The binder covers a largely helical patch on its target, a heme-binding protein from Actinomycetes. Leucine, phenylalanine, valine and isoleucine side chains make much of this surface hydrophobic, while the adjoining loops offer arginines, a tyrosine, a histidine and exposed backbone groups.

Target sequence: MSLTLDEARAVSDRVRGHAIGLGAAVTIAIVDDGGHLQVLDRMDDASPMSARIAPAKASSVALFRRDDTDLMNLQQAYPAVFAQIIDTAGTPIVAGRAARLIWRDGVVVGAIAIAGGTLAQDEACVDVGVGSLSSVAST

Starting design, an 81-residue minibinder: MKLIVEYENVNASPPDQKVIGAAIDFMYNVAKRKYGDAPDIVYYLKIFSEYQKNDKGEDQLVTVLRLRNADGKLLFQIEIK

Predicted complex (target, then binder):
Amino acid sequence: MSLTLDEARAVSDRVRGHAIGLGAAVTIAIVDDGGHLQVLDRMDDASPMSARIAPAKASSVALFRRDDTDLMNLQQAYPAVFAQIIDTAGTPIVAGRAARLIWRDGVVVGAIAIAGGTLAQDEACVDVGVGSLSSVAST
Amino acid sequence: MKLIVEYENVNASPPDQKVIGAAIDFMYNVAKRKYGDAPDIVYYLKIFSEYQKNDKGEDQLVTVLRLRNADGKLLFQIEIK
Repeated sequence: MSLTLDEARAVSDRVRGHAIGLGAAVTIAIVDDGGHLQVLDRMDDASPMSARIAPAKASSVALFRRDDTDLMNLQQAYPAVFAQIIDTAGTPIVAGRAARLIWRDGVVVGAIAIAGGTLAQDEACVDVGVGSLSSVAST
Repeated sequence: MKLIVEYENVNASPPDQKVIGAAIDFMYNVAKRKYGDAPDIVYYLKIFSEYQKNDKGEDQLVTVLRLRNADGKLLFQIEIK
């Protein structure tokens, strides 16, 4: 089970609206449960590099089934294992803040990541993104 | 899709379960991404420890996570040293 494009589009639009309210320019990446890109939105002033980083972060949390903090802790503790994984993955692997799994009914349906703002801005944006799909957040 | 996990660890201390769990999840999701997840697909993951020679010719204990498909084809593996 995975996010639809319409769902991913709506999440990105809500996050972009929040980023505008913060005065931030970010890149928003949303992947499906297999780590395949569905939406990549780089806001006008967000750096081109953030358009490479955001999808890599989203795919990484999706493939490991671990949110950003857990993945960063694993990389710090086991750097040689991560180097081997990077060589094997066939897709860029980046552990970084502001990357989260998207859950529906106890099942991972995708992931979202934000890059390009300050750490605080990116984390605020990713929290909005995750909250926009929850049944509690949508009511 | 089904993942069958088999441990063979006769005289070695197991590595940290946290890194083992992450490697299993990664290997499962990479297999799903690359080779499919249809209900009848089965993957076999063998986790075992063995001594291997390092670059200096010395024995080093290595834990191997090895993933194969139902036909026995090696898909990929991860080594924890």

The binder meets the target with its first helix and its fourth strand. The helix reaches from target Tyr78, past Leu63 and Phe64, to the loop containing His36. The strand lies against the target helix that carries Val81, Gln84, Ile85 and Thr88.

All the structures and changes in binding described here come from computation, not measurement. Each design adds one mutation to the baseline, meaning the best design so far, and is compared with it.

## Design 1: A23L

Ala23, in the binder's first helix, makes no lasting contact with the target. After A23L, the interface is predicted to be far more stable.

Leu23 rests against target Val81 and Ile85, so the larger side chain probably fills hydrophobic space that a methyl group cannot reach. Elsewhere, binder Val30 gains contact with target Ala89, and binder Ile80 with target Tyr78. Some interactions are lost, including the salt bridge from binder Lys32 to target Asp33, but the added packing appears to outweigh them. This design becomes the baseline.

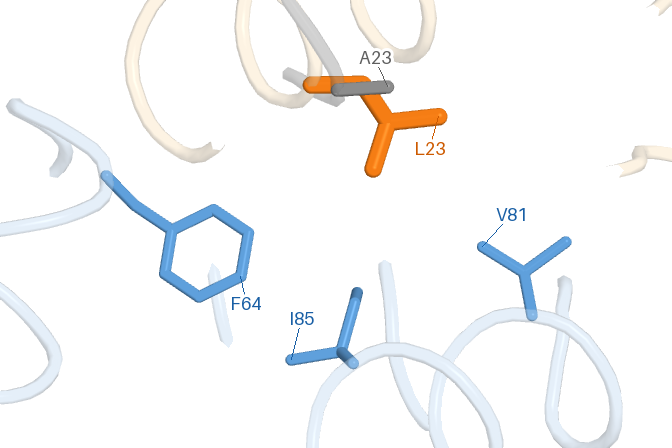
A23L, with the old side chain in gray, the new one in orange, and target Phe64, Val81 and Ile85 in blue. These views use one predicted model apiece and draw its polar contacts as dashes; the text counts only contacts that most of the models share.

## Design 2: E79L

Glu79, on the binder's fourth strand, forms a hydrogen bond through its backbone to target Gln84. The E79L variant's predicted affinity stays about level with the baseline.

Leu79 makes the same bond, which makes sense because changing the side chain leaves those backbone atoms available. The neighboring binder Ile78 loses its contact with target Gln84 at no apparent cost. Glu79 is retained.

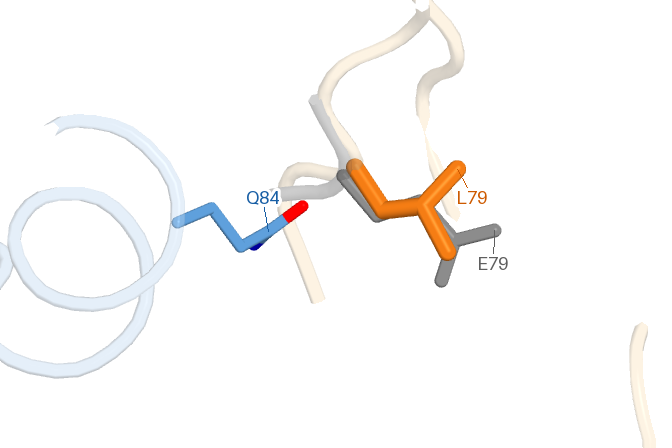
E79L beside target Gln84.

## Design 3: M1S

Met1 sits in a loop at the binder's amino terminus and has no consistent partner on the target. The computed outcome of M1S is a more stable complex.

Ser1 has no such partner either, so the contacts do not explain the gain. A small polar residue may suit an exposed chain end, but that is conjecture. M1S joins A23L in the baseline.

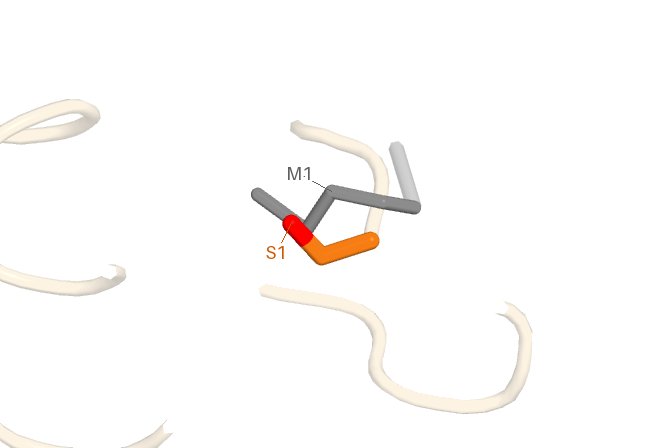
M1S, with no target residue near enough to be drawn.

## Design 4: F76M

Phe76, on the binder's fourth strand, leans against target Thr88. In the F76M variant, the modelled interaction with the target is essentially preserved.

Met76 covers the same threonine, and binder Arg33 picks up a contact with target Thr91. A flexible nonpolar chain seems to serve about as well as an aromatic ring here. The baseline keeps Phe76.

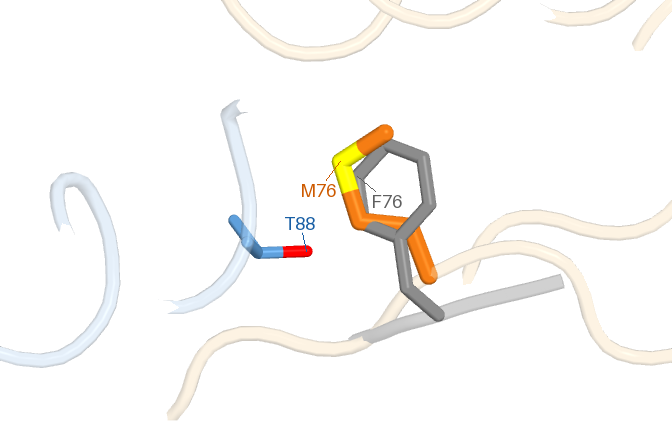
F76M next to target Thr88.

## Design 5: I80P

Ile80, near the end of the same binder strand, nestles against target Tyr78 and Val81. The I80P variant is expected to bind the target worse.

Pro80 only grazes target Val81 and Gln84. The binder helix also trades contacts, and among the losses is the one between its Leu23 and target Ile85. Proline lacks isoleucine's reach, restricts the backbone and has no amide hydrogen, so it probably both removes hydrophobic packing and disturbs the strand. Ile80 stays.

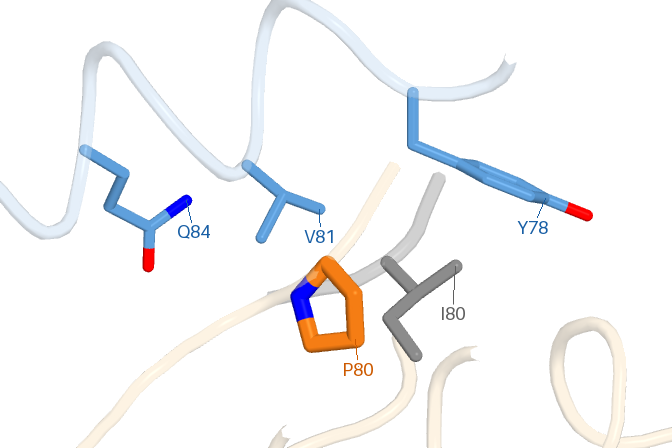
I80P with target Tyr78, Val81 and Gln84.

## Design 6: D16S

Asp16, early in the binder helix, only brushes target Tyr78 in the current baseline. In summary, D16S is predicted to be a neutral change.

Ser16 makes no persistent contact, while nearby binder Lys18 forms a salt bridge with target Asp70. Either the aspartate contributes little in this setting or the new bridge offsets its loss. The mutation is not carried forward.

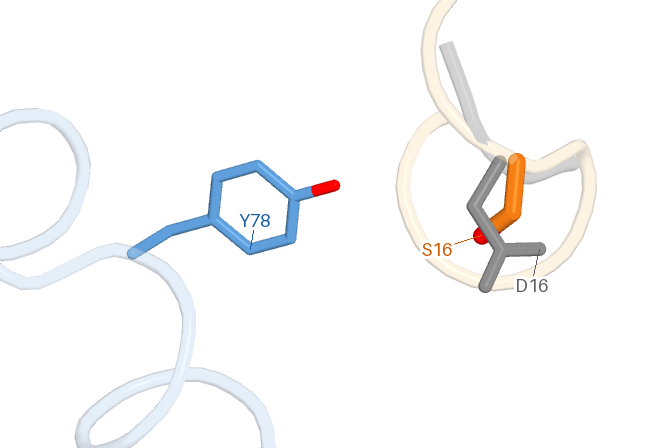
D16S near target Tyr78.

## Design 7: F26Y

Phe26, in the binder helix, sits among target Phe64, Ile85, Thr88 and Ala89, and shares a backbone hydrogen bond with target Leu63. After F26Y, the modelled interface is plausibly as stable as before.

Tyr26 keeps that bond and the contacts with target Phe64 and Ile85, but exchanges Thr88 and Ala89 for packing against Leu63 and Ile93. Several other contacts shift as well. The site apparently accommodates an added hydroxyl when the aromatic ring remains. Phe26 stays in the baseline.

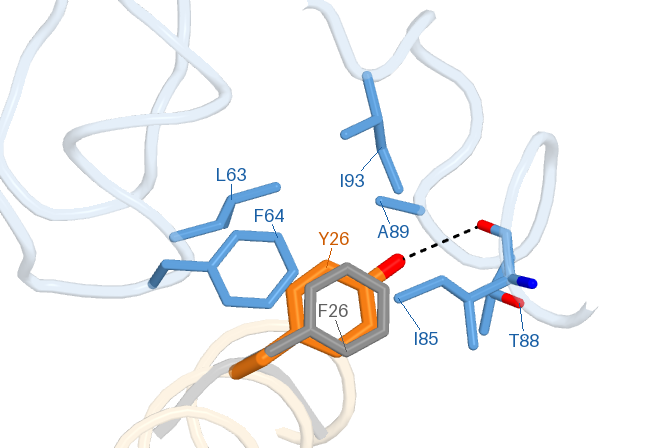
F26Y among target Leu63, Phe64, Ile85, Thr88, Ala89 and Ile93.

## Design 8: R33M

Arg33, late in the binder helix, donates hydrogen bonds to the backbone of target Gly34 and Gly35, and both bonds to and lies against target His36. The R33M variant's computed affinity remains roughly that of the baseline.

Met33 gives up the hydrogen bonds but touches target His36 and Thr91. Polar bonds near a protein surface compete with water and can be worth less than they look, which may be why nonpolar contact can stand in for them. Arg33 is retained.

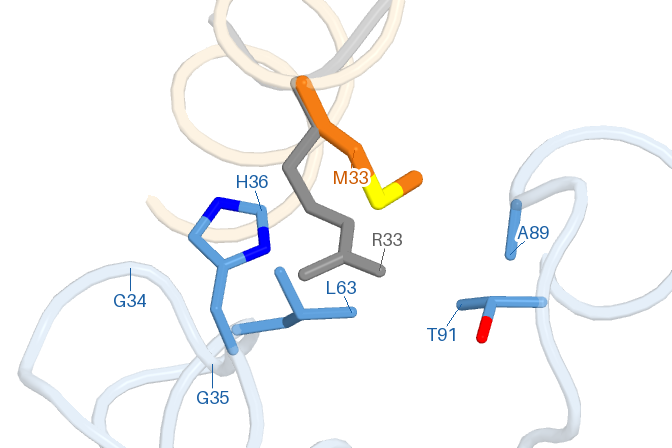
R33M with target Gly34, Gly35, His36, Leu63, Ala89 and Thr91.

## Design 9: F26Q

This mutation puts glutamine in place of binder Phe26, whose ring contacts target Phe64, Ile85, Thr88 and Ala89. The predicted outcome of F26Q is a less stable complex.

Gln26 keeps the backbone bond and touches target Leu63, Phe64 and Ile85. It loses target Thr88 and Ala89, but so does tyrosine, without penalty. The likelier cause is therefore chemical: a polar amide is costly to bury among hydrophobic residues and offers less surface than a ring. The baseline is unchanged.

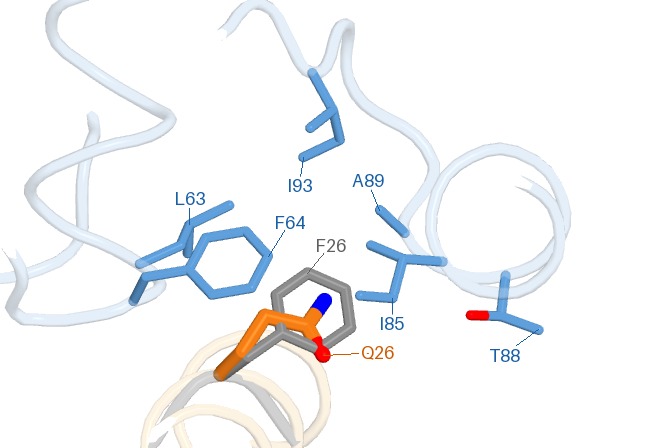
F26Q among target Leu63, Phe64, Ile85, Thr88, Ala89 and Ile93.

## Design 10: I78L

Ile78, on the binder's fourth strand, lies against target Gln84. In the I78L variant, the interaction is predicted to hold at about the same strength.

Leu78 reaches target Ile85 as well as Gln84, while binder Phe26 loses touch with target Thr88. Leucine and isoleucine differ in branching but not in size, and these small shifts may simply cancel. Ile78 remains.

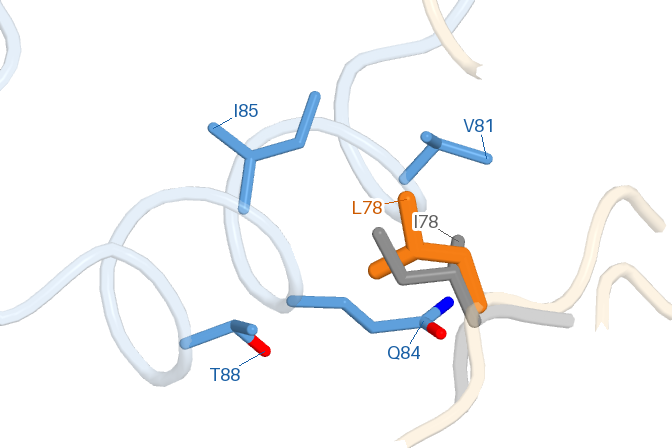
I78L alongside target Val81, Gln84, Ile85 and Thr88.

## Design 11: A22I

Ala22, in the binder helix, touches target Arg66. The A22I variant is expected to bind the target better.

Ile22 keeps that contact and extends to target Phe64, probably burying more of the hydrophobic patch. Elsewhere, binder Asp16 now hydrogen-bonds to and rests against target Tyr78, and binder Arg33 meets target Thr91, which may also help. Binder Phe26 gives up its backbone bond to target Leu63 and its contact with Thr88. A22I enters the baseline alongside A23L and M1S.

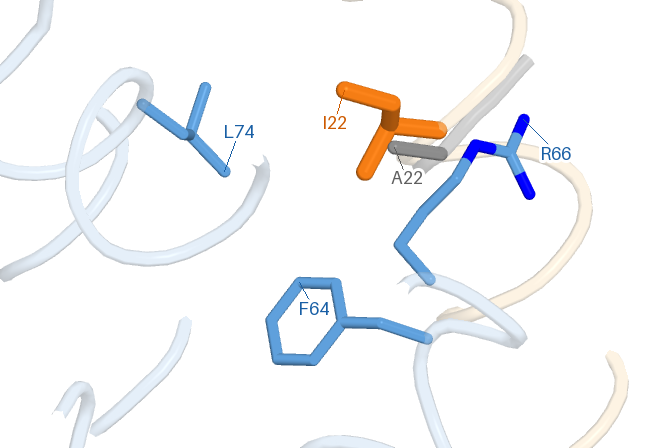
A22I with target Phe64, Arg66 and Leu74.

## Design 12: E79M

In the new baseline, binder Glu79 still meets target Gln84 through a backbone hydrogen bond. Overall, the prediction for E79M is a neutral change.

Met79 preserves the bond, and no other contact changes. Glutamate, leucine and methionine all fare similarly here, suggesting that this strand position contributes mainly through its backbone. Glu79 stays.

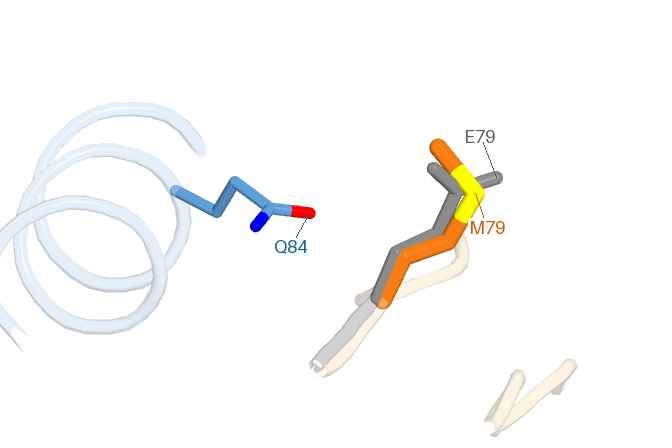
E79M beside target Gln84.

## Design 13: K34V

Lys34, toward the end of the binder helix, donates a hydrogen bond to the backbone of target Thr88. After K34V, the modelled interface is plausibly less stable.

Val34 cannot make that bond and only skims target Ala89. Thr88 lies near the end of a target helix, where free backbone carbonyls tend to welcome a positive group, so losing the lysine is the likely cause. Valine's modest helix propensity may add to the cost. Lys34 is kept.

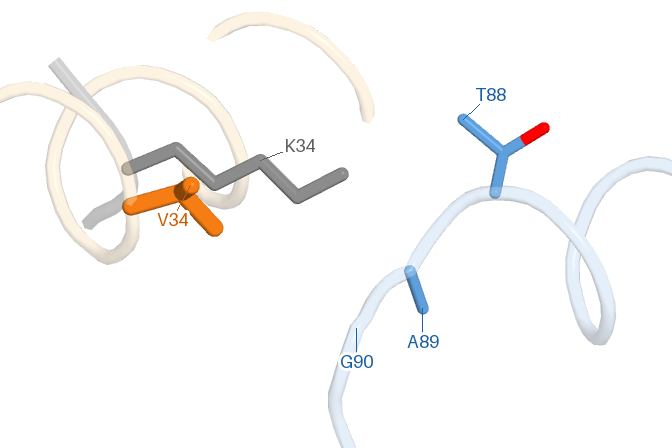
K34V near target Thr88, Ala89 and Gly90.

## Design 14: G21A

Gly21, in the binder helix, makes only glancing contact with target Arg66. The G21A variant's affinity is predicted to stay close to the baseline's.

Ala21 has the same marginal contact. Alanine generally favors helices more than glycine does, but here its methyl group seems to find little target surface to cover. The mutation is not adopted.

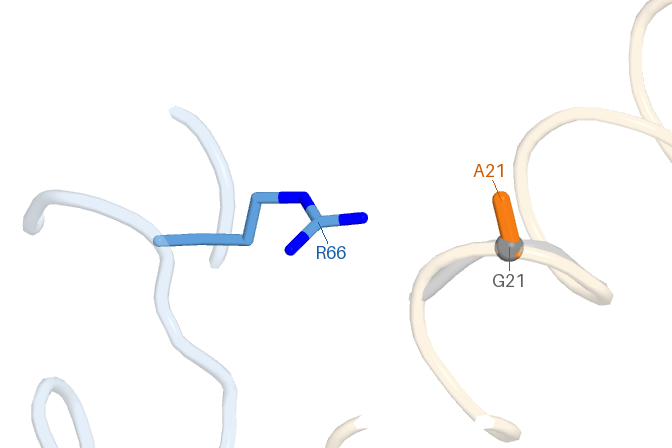
G21A next to target Arg66.

## Design 15: I78L with Ile22 present

Binder Ile78, still resting on target Gln84, is changed to leucine in a baseline that now includes A22I. The computed outcome is that I78L destabilizes the complex.

Leu78 touches target Gln84 but this time does not add Ile85. Binder Asp16 also loses its hydrogen bonding and packing with target Tyr78, although binder Lys18 gains a salt bridge to target Asp70. The earlier baseline had little contact at Asp16 to lose, which may explain why the same mutation was neutral there. Ile78 is retained.

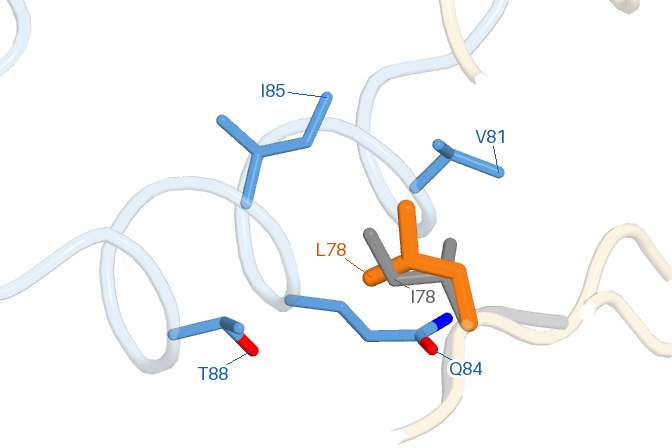
I78L in the Ile22 background, with target Val81, Gln84, Ile85 and Thr88.

## Design 16: I22Y

Ile22, in the binder helix, sits against target Phe64 and Arg66. In the I22Y variant, the predicted interaction is about as strong as before.

Tyr22 keeps both partners and adds target Asp70 and Leu74, while binder Phe26 gains contact with target Leu63 and Thr88. Touching more residues need not help. Isoleucine and tyrosine both reach target Phe64, which alanine does not, and that shared feature may be what matters. Ile22 stays.

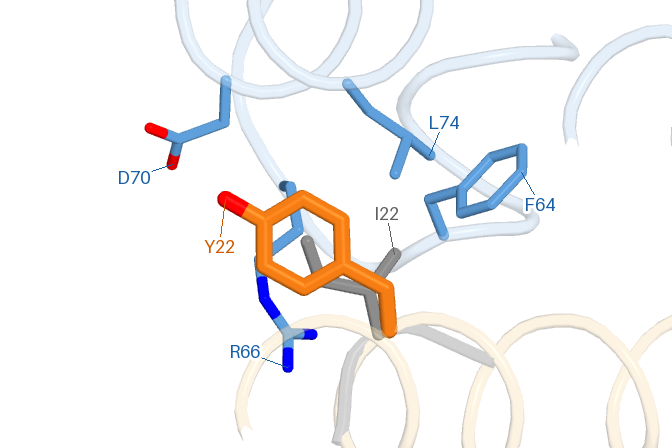
I22Y with target Phe64, Arg66, Asp70 and Leu74.

## What the predictions favor

The best design of the series carries M1S, A22I and A23L, and is predicted to bind far better than the starting design.

Final sequence: SKLIVEYENVNASPPDQKVIGILIDFMYNVAKRKYGDAPDIVYYLKIFSEYQKNDKGEDQLVTVLRLRNADGKLLFQIEIK

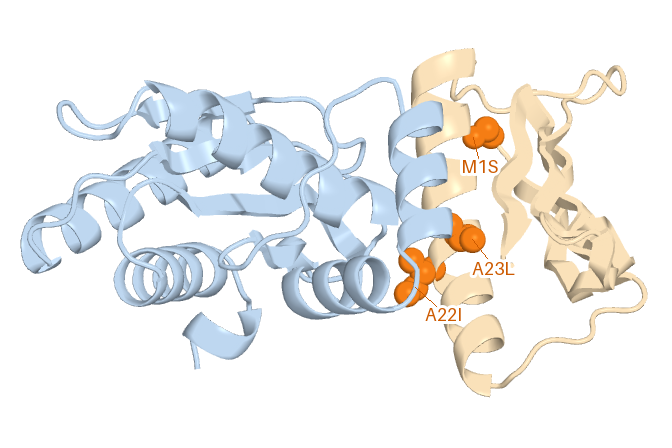
The whole final complex, with the target in pale blue, the binder in pale orange and the side chains that differ from the start as orange spheres.

Above all, the predictions favor substantial hydrophobic side chains where the binder helix faces target Phe64, Val81 and Ile85. Leucine at binder position 23 brings the largest gain. Position 22 does better with isoleucine than alanine, and about equally well with tyrosine. Position 26 suits an aromatic ring, either phenylalanine or tyrosine. On the strand, binder Ile80 extends this packing to target Tyr78 and Val81.

Around that center, the predictions favor keeping binder Lys34, which reaches the backbone of target Thr88. Binder Asp25 pairs with target Arg66, and binder Asn29 bonds to the backbone of target Leu63, though no mutation tests either. Binder positions 16, 21, 33, 76 and 79 tolerate the substitutions tried, and serine is preferred to methionine at position 1 for no visible reason at the interface.

The binder changes to avoid, according to the predictions, are glutamine at 26, valine at 34, proline at 80 and, once Ile22 is present, leucine at 78.